The target is a peptidase M1 membrane alanine aminopeptidase domain-containing protein from the FCB group, possibly a single domain of it.

Target sequence: MTPELLGQVAYNKPATGLYLLRHAILDSTRFDSAFREYIRRWAFKHPTPADFFRSMEDGVGEDLSYFWRGWFLRTDVVDQAVDSVRTSRDSSGTTYTTIYLSSPGGLPMPVDLRLTFADGSLENTRLPVEAWFEGNHFTYVRIFPKELVKIEIDPDKNFPDVRRQNNTWTKSEAASARP

Starting binder sequence: MKVTTYRPDLKEEGSKAEEVEEEVSEKDAEILEWLKNLFLESKDPEKKEFYLGLLGFSVVIKME

The two are predicted to dock like this:
Amino acid sequence: MTPELLGQVAYNKPATGLYLLRHAILDSTRFDSAFREYIRRWAFKHPTPADFFRSMEDGVGEDLSYFWRGWFLRTDVVDQAVDSVRTSRDSSGTTYTTIYLSSPGGLPMPVDLRLTFADGSLENTRLPVEAWFEGNHFTYVRIFPKELVKIEIDPDKNFPDVRRQNNTWTKSEAASARP
Amino acid sequence: MKVTTYRPDLKEEGSKAEEVEEEVSEKDAEILEWLKNLFLESKDPEKKEFYLGLLGFSVVIKME
């Protein structure tokens, strides 16, 4: 492969999308089985992108229209945001935390969250891509025994988020200056 | 047979995919050449981008 061709592959949105489909949305077993069947059927022929999309869906047993649209057919981007956080405490002392998330870029991906609590402890979790299937807003409700002071989306940069300034929420009152 | 390919490096914004050297069978090398030719021959920008995506990804998955 020539140096020029290798450079083009390195910055290719569909290749990045296929990597994320395999590793973050599906799994390697189902993806690879479907991909190998596509190659078996279409190698040395002239398939269109639609031939690939149908073959992959047949092989994995899922409707992936949202994925093909976002990664191959439209110019939507990965942009995930923490819009706001509300906490409340019931009469038993249980703290309910409501985290309002959005996807202003319109390209659905799983959401990696790192939560930081007042005692310095951390929790890492991944919301699945289905969080966005009903729209570009998702309400994530949790019960924490500790005070949440920070939320970071994709702290390890596992996804190609184009706007990371909206990825962090910090409890401003918790970070008050001391006289 | 050895080929050079790339995998996306999602941990560095704006960086290119990681360059790796992979050993492939002669059959897999023929498949990579087929995808390269589809890319080179296509004049449709969407098809070219699609074939380039398949080419960059195919080395990750052994076809045997």

Every structure and outcome here is a model's prediction, untested by experiment.

## Round 1

The binder's Lys16 changes to Leu, Glu30 to Asn and Leu38 to Ile. The old side chains lie against the target's Tyr11, Phe44 and His46, respectively. Computed against the starting design, the set is strongly negative for binding. The variant has no reliable placement on the target. Isoleucine branches close to the backbone and may fit this helical site poorly, but any of the three could be responsible.

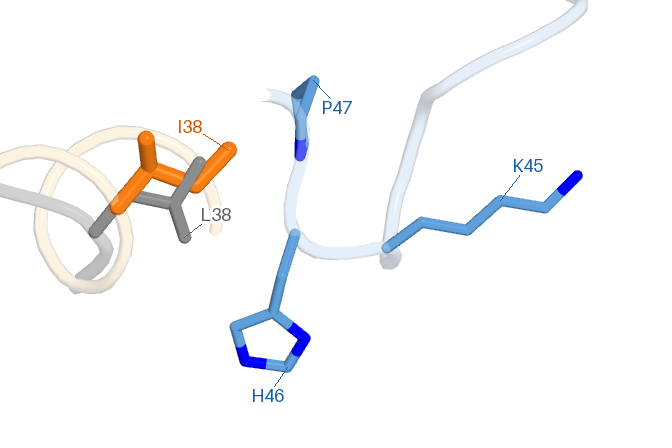
Leu38 to Ile, overlaid on the earlier pose near target Lys45, His46 and Pro47, with the old side chain gray, the new orange and the target's residues blue. Dashes in these pictures mark polar contacts in a single prediction; only those that persist from model to model count as bonds in the text.

## Round 2

The replacements are Lys16 to Met, Ile31 to Val and Leu55 to Glu. Lys16 touches the target's Tyr11, Ile31 its Ile39, and Leu55 its Met1 and Leu5. I'd call the combination a heavy loser for predicted binding. The model cannot settle on a complex, perhaps because glutamate brings charge to a greasy patch while valine shortens another nonpolar contact.

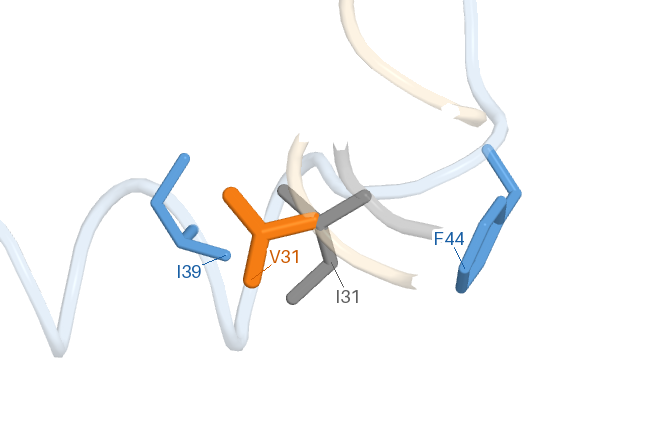
Ile31 to Val, overlaid on the earlier pose, with target Ile39 and Phe44.

## Round 3

Ile31 becomes Lys, Lys36 becomes Met, Lys62 becomes Ile and Glu64 becomes Ala. The first two meet the target's Ile39 and Leu5, the backbone of Lys62 hydrogen-bonds to its Arg36, and Glu64 has no regular partner. Given these replacements, predicted binding drops sharply. No dependable pose emerges. A charge facing the target's nonpolar Ile39 is one plausible cause.

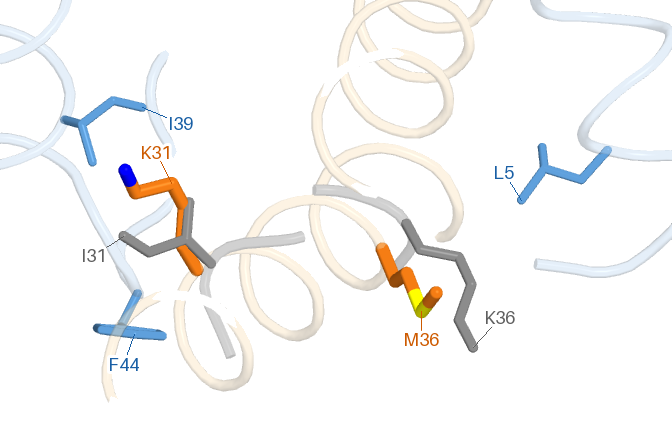
Lys36 to Met and Ile31 to Lys, overlaid on the earlier pose, with target Leu5, Ile39 and Phe44.

## Round 4

Lys16, beside the target's Tyr11, changes to Ile. Glu49, which rests on the target's Pro14 and hydrogen-bonds through its backbone to Asn12, changes to Lys. As a result, predicted affinity is neither gained nor lost, and the starting design stays. Ile16 loses the tyrosine contact, which thus seems dispensable. Lys49 keeps both interactions, probably because neither requires a particular charge.

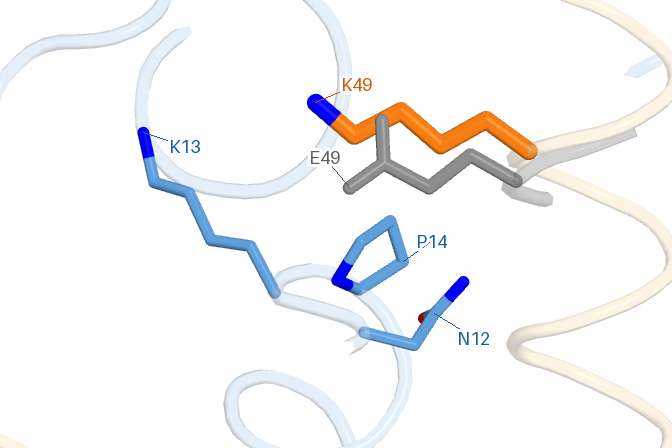
Glu49 to Lys, with target Asn12, Lys13 and Pro14.

## Round 5

Three replacements fall in the binder's second helix: Leu54 to Met, Phe57 to His and Lys62 to Tyr. Leu54 contacts the target's Phe35, Tyr38 and Phe52, Phe57 nestles among its Leu18, Tyr19, Arg22, Phe31 and Phe35, and the Lys62 backbone bonds to its Arg36. The computed effect on binding is severely negative. The binder's position becomes uncertain. Histidine is smaller and more polar than phenylalanine, and probably suits that largely hydrophobic pocket badly.

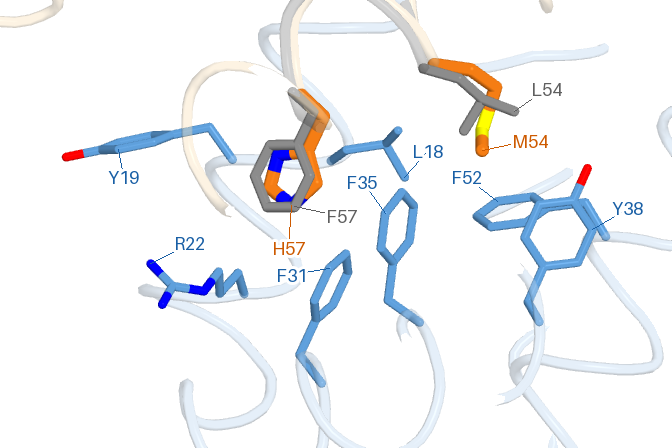
Phe57 to His and Leu54 to Met, with target Leu18, Tyr19, Arg22, Phe31, Phe35, Tyr38 and Phe52.

## Round 6

Tyr6 changes to Arg, Leu52 to Phe and Gly53 to Lys. Tyr6 covers the target's Leu6, Val9 and Ala10, Leu52 meets its Gln8, Val9 and Asn12, and Gly53 grazes its Asn12, Pro14, Ala15 and Leu18. I'd call this set a major loser for modelled binding. No trustworthy arrangement is found. Glycine often marks a close approach between surfaces, so lysine may lack room, although the other replacements could also contribute.

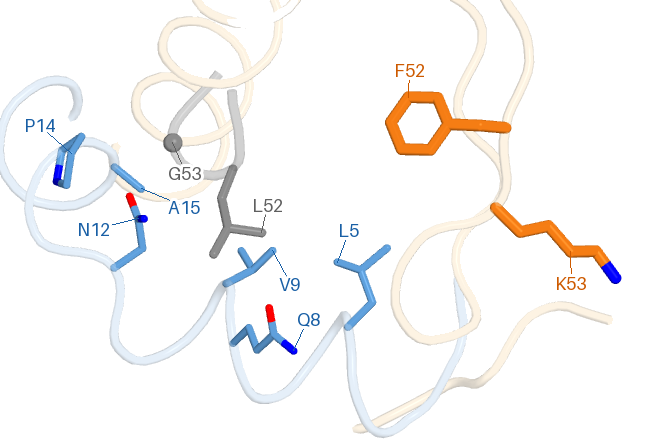
Leu52 to Phe and Gly53 to Lys, overlaid on the earlier pose, with target Leu5, Gln8, Val9, Asn12, Pro14 and Ala15.

## Round 7

The replacements are Glu30 to Asn, Trp34 to Gln and Leu55 to Phe. Glu30 touches the target's Phe44, and Leu55 its Met1 and Leu5. Trp34 spreads over the target's Trp42, Ala43, Phe44 and Pro47 and hydrogen-bonds to the backbone of its Lys45. Predicted binding falls steeply with these changes. The model offers no credible complex. Glutamine can donate a hydrogen bond, but probably cannot stand in for the broad indole surface.

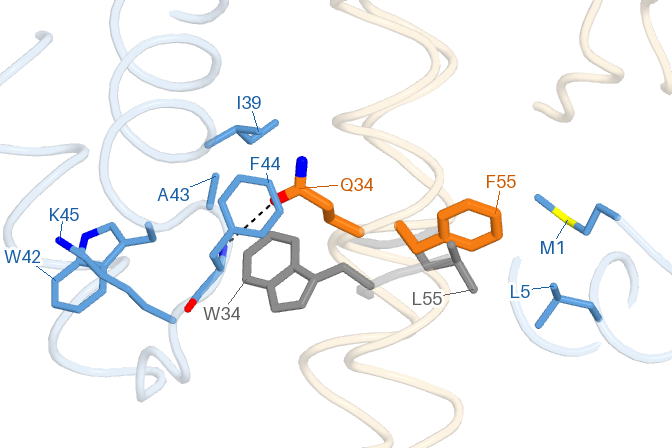
Trp34 to Gln and Leu55 to Phe, with target Met1, Leu5, Ile39 and Trp42 through Lys45.

## Round 8

Glu13, in a binder loop with no lasting target contact, becomes Phe. Lys47, which touches the target's Pro49, becomes Tyr. As a result, predicted affinity is gained, and this variant becomes the best design so far. Tyr47 covers the target's Thr48 as well as Pro49, while Phe13 finds no steady partner. Aromatic rings sit well against proline, which may explain the gain, though neither replacement is tried alone.

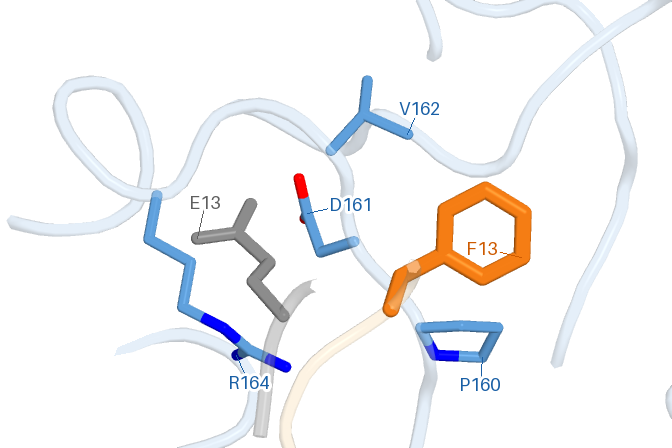
Glu13 to Phe, with target Pro160, Asp161, Val162 and Arg164.

## Round 9

Trp34 changes to His, Leu52 to Ser and Val60 to Glu. Trp34 lies along the target's 42–47 stretch, Leu52 meets its Gln8, Val9 and Asn12, and Val60 brushes its Arg22. Computed against the best design so far, the set is strongly negative for binding. His34 hydrogen-bonds to the backbone of the target's Phe44 and Lys45, but keeps nonpolar contact only with Phe44. Ser52 disengages, and Glu60 just reaches the target's Tyr19. Extra hydrogen bonding apparently cannot repay the lost hydrophobic surface.

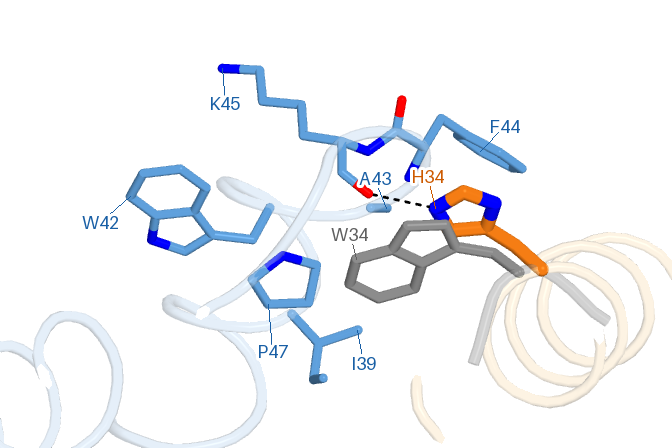
Trp34 to His, with target Ile39, Trp42 through Lys45, and Pro47.

## Round 10

Phe57 becomes Leu and Ile61 becomes Glu. Phe57 occupies the pocket around the target's Leu18 and Phe31, and Ile61 lies against its Phe31, Asp32, Phe35 and Arg36. I'd call the pair a loser for predicted binding. Leu57 retains only the target's Leu18 and Phe31, and Glu61 holds no contact. Leucine probably underfills the pocket, and glutamate seems a poor substitute beside the target's aromatic rings.

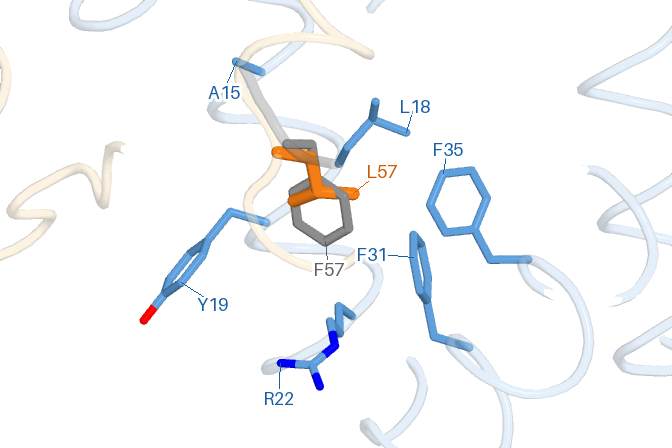
Phe57 to Leu, with target Ala15, Leu18, Tyr19, Arg22, Phe31 and Phe35.

## Round 11

The binder's Leu35, Glu46 and Gly56 each change to Phe, and Phe39 changes to His. Leu35 and Glu46 have no stable partners, Gly56 skims the target's Val9, and Phe39 touches its Leu5. Predicted binding rises with these replacements, and all four are carried forward.

The binder's Phe35 now meets the target's Phe35, Tyr38 and Ile39. Phe46 reaches the target's Pro49 and Phe72, Phe56 reaches its Val9 and Tyr19, and His39 keeps the Leu5 contact. The new rings likely help by burying hydrophobic surface that was poorly covered, though their shares cannot be separated.

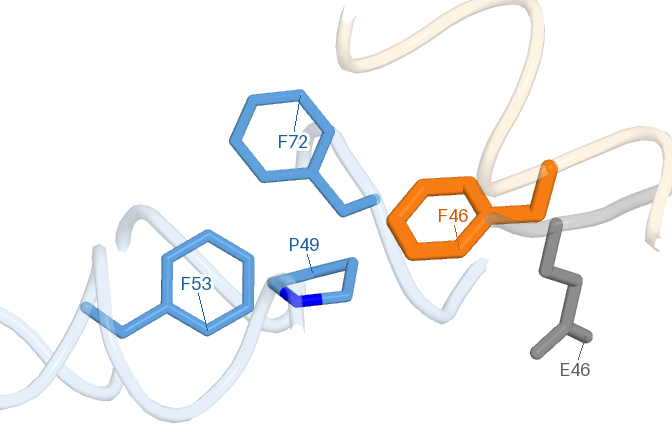
Glu46 to Phe, with target Pro49, Phe53 and Phe72.

## Round 12

The replacements are Pro8 to Ile, Glu22 to Ile and Glu49 to Gln. Pro8 touches the target's Ala15, Thr16 and Tyr19, Glu49 hydrogen-bonds to its Asn12, and Glu22 has no steady contact. Predicted affinity is gained as a result, making this the best design so far.

The binder shifts on the target. Ile8 meets the target's Asn12, Gln49 gives up the hydrogen bonds and rests on its Pro14, and Ile22 remains unengaged. Elsewhere, the binder's Leu10, Leu38 and Val60 pick up the target's Ala15, His46 and Tyr19, while other contacts lapse. Removing proline may let the loop reseat, but the contacts do not clearly explain the gain.

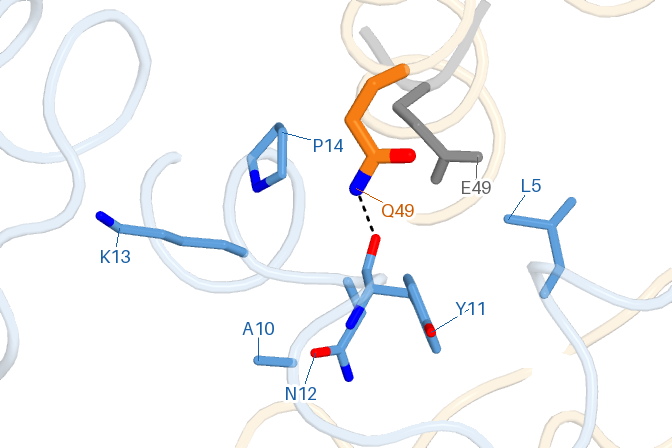
Glu49 to Gln, with target Leu5 and Ala10 through Pro14.

## Round 13

Ile8 becomes Asn, Asp9 becomes Gln, Gln49 becomes Ile and Tyr51 becomes Val. The first two lie near the target's Asn12, Gln49 touches its Pro14, and Tyr51 hydrogen-bonds to the backbone of its Pro47. Computed against the best design so far, the set is heavily negative for binding. Asn8 gains hydrogen bonds to the target's Asn12 and Thr16, and Ile49 still meets Pro14, but Gln9 and Val51 make no lasting contact. Losing the tyrosine's reach and hydroxyl is a likely contributor.

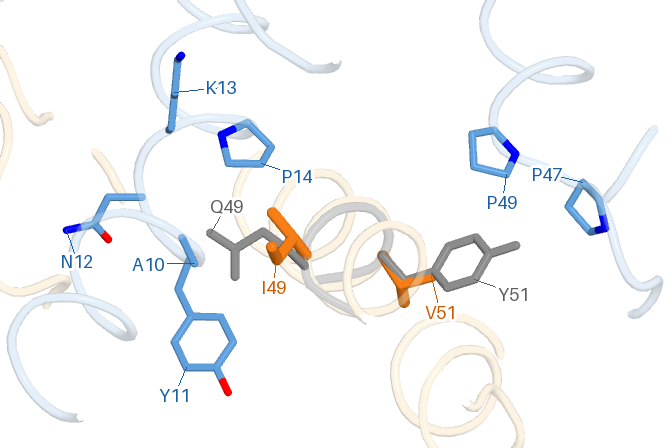
Gln49 to Ile and Tyr51 to Val, with target Ala10 through Pro14, Pro47 and Pro49.

## Round 14

Lys27 changes to Glu, Pro45 to Lys and Ile61 to Leu. Only Ile61 holds the target, in the present pose at Tyr19 and Arg22. I'd call these replacements neutral for predicted binding, and they are not kept. Leu61 retains the target's Arg22, while Glu27 and Lys45 stay uninvolved. Exchanging similar aliphatic side chains probably disturbs little.

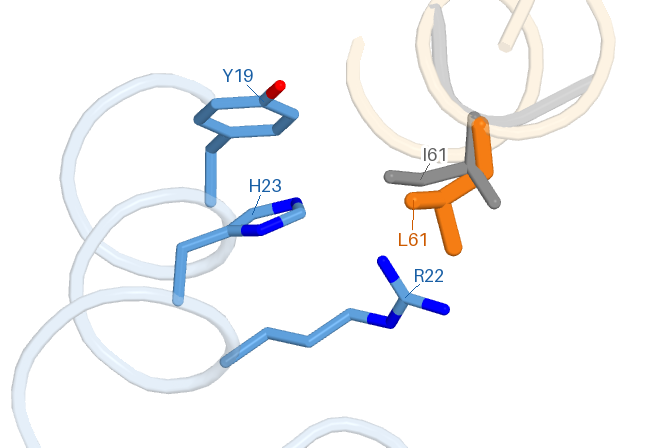
Ile61 to Leu, with target Tyr19, Arg22 and His23.

## Round 15

Lys27 to Glu and Ile61 to Leu return, with Pro45 left in place. Again only Ile61 starts in contact, with the target's Tyr19 and Arg22. Predicted binding stays level, and the best design so far stands. Leu61 keeps Arg22, and the binder's Glu64 loses a hydrogen bond to the target's Tyr19. Comparison with round 14 suggests that proline or lysine at binder position 45 makes little difference.

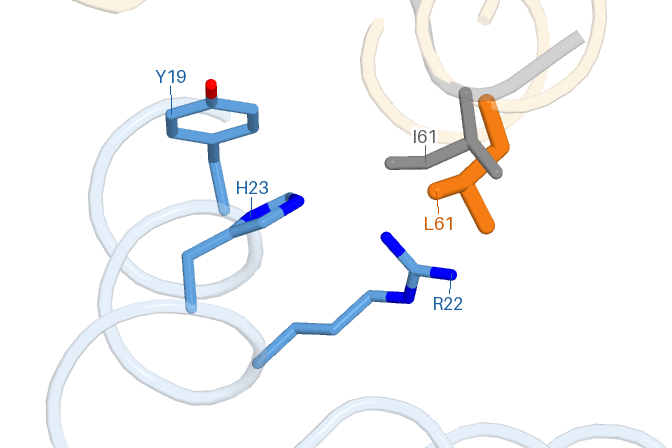
Ile61 to Leu, shown beside target Tyr19, Arg22 and His23.

## Round 16

Phe13 becomes Trp and Glu64 becomes Asp. In the current pose, Phe13 sits among the target's Thr16, Trp71, Pro160 and Val162. Glu64 hydrogen-bonds to the target's Tyr19 and His23 and forms a salt bridge with its Arg22. As a result of the pair, predicted affinity is lost. Trp13 trades the target's Trp71 for Val9, and Asp64 pairs with its Arg36 instead. Aspartate may be too short for the original polar network, and the larger ring may fit less well.

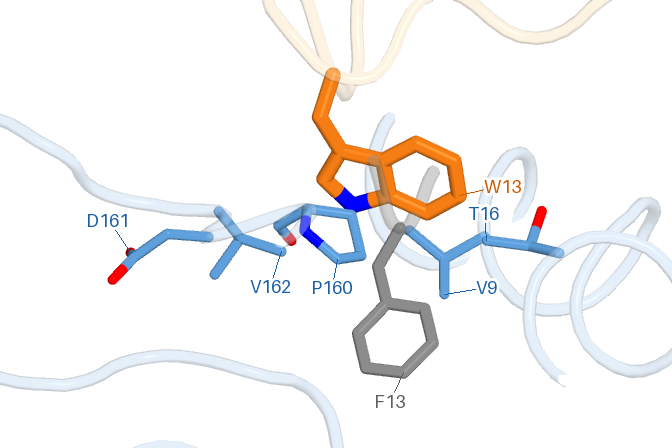
Phe13 to Trp, with the old binder overlaid on the new pose and target Val9, Thr16, Pro160, Asp161 and Val162.

## Round 17

The binder's Phe13 changes to Leu, and its Phe35 and Phe57 both change to Tyr. These rings lie, respectively, near the target's Trp71 and Val162, against its Phe35 and Ile39, and in its Leu18 pocket. The computed effect on binding is strongly negative. The pose moves, and Leu13 keeps only the target's Val162. Tyr35 hydrogen-bonds to the backbone of the target's Ile39 and Ala43 but leaves its Phe35, while Tyr57 loses its Ala15. Buried hydroxyls may force the shift, compounding the loss of the loop's ring.

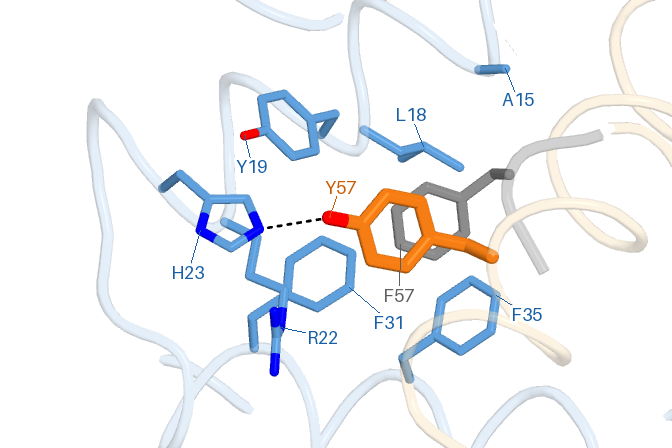
Phe57 to Tyr, with target Ala15, Leu18, Tyr19, Arg22, His23, Phe31 and Phe35.

## Round 18

Tyr6, touching the target's Leu6, becomes Ile, and Glu41, at the fringe of its His46, becomes Lys. I'd call the pair a loser for predicted binding. Ile6 reaches the target's Met1 and Val9 as well as Leu6, and Lys41 makes no stable contact. Meanwhile the binder's Leu38 loses the target's His46, and Ile61 and Glu64 lose its Tyr19. Local gains may be outweighed by loosening elsewhere, though the cause is unclear.

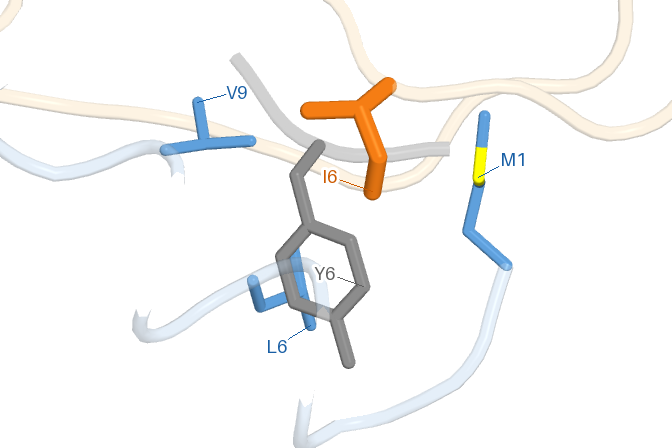
Tyr6 to Ile, with target Met1, Leu6 and Val9.

## What the predictions favor

The best design overall comes from round 12 and carries the replacements of rounds 8, 11 and 12. Its predicted binding is far better than the starting design's, and its interface is modelled with confidence.

Final sequence: MKVTTYRIDLKEFGSKAEEVEIEVSEKDAEILEWFKNLHLESKDPFYKQFYLGLLFFSVVIKME

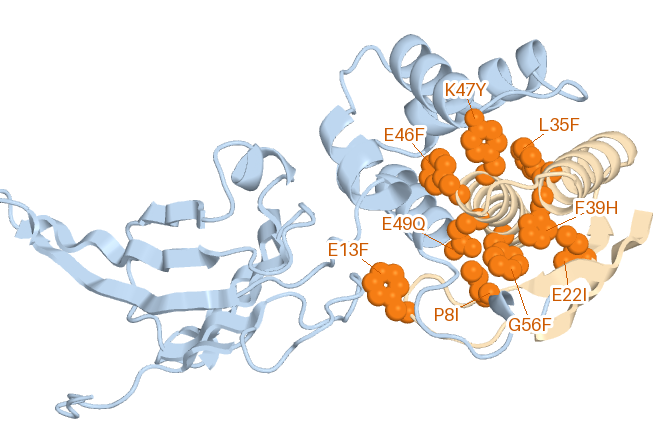
The final complex, with the target pale blue, the binder pale orange and side chains that differ from the start as orange spheres.

The predictions favor broad aromatic coverage, although most evidence comes from grouped replacements. Binder position 34 suits tryptophan, spanning the target's 42–47 stretch. Position 57 suits phenylalanine, filling the pocket at the target's Leu18 and Phe31. The binder's Phe46, Tyr47 and Phe50 surround the target's Pro49, with Leu54 against its Phe52. The binder's Ile31 and Phe35 cover the target's Ile39, Phe56 meets its Leu5, and Phe13 reaches its Trp71 and Val162.

The favored polar contacts need reach: Tyr51 to the target's Pro47 backbone, and Glu64 to its Tyr19, Arg22 and His23. Binder position 49 tolerates glutamate, lysine or glutamine, and position 61 either isoleucine or leucine.

The predictions argue against smaller or more polar residues at binder positions 34 and 57, charges facing hydrophobic patches, and probably a long side chain at Gly53. Added hydrogen bonds do not rescue variants that give up nonpolar contact.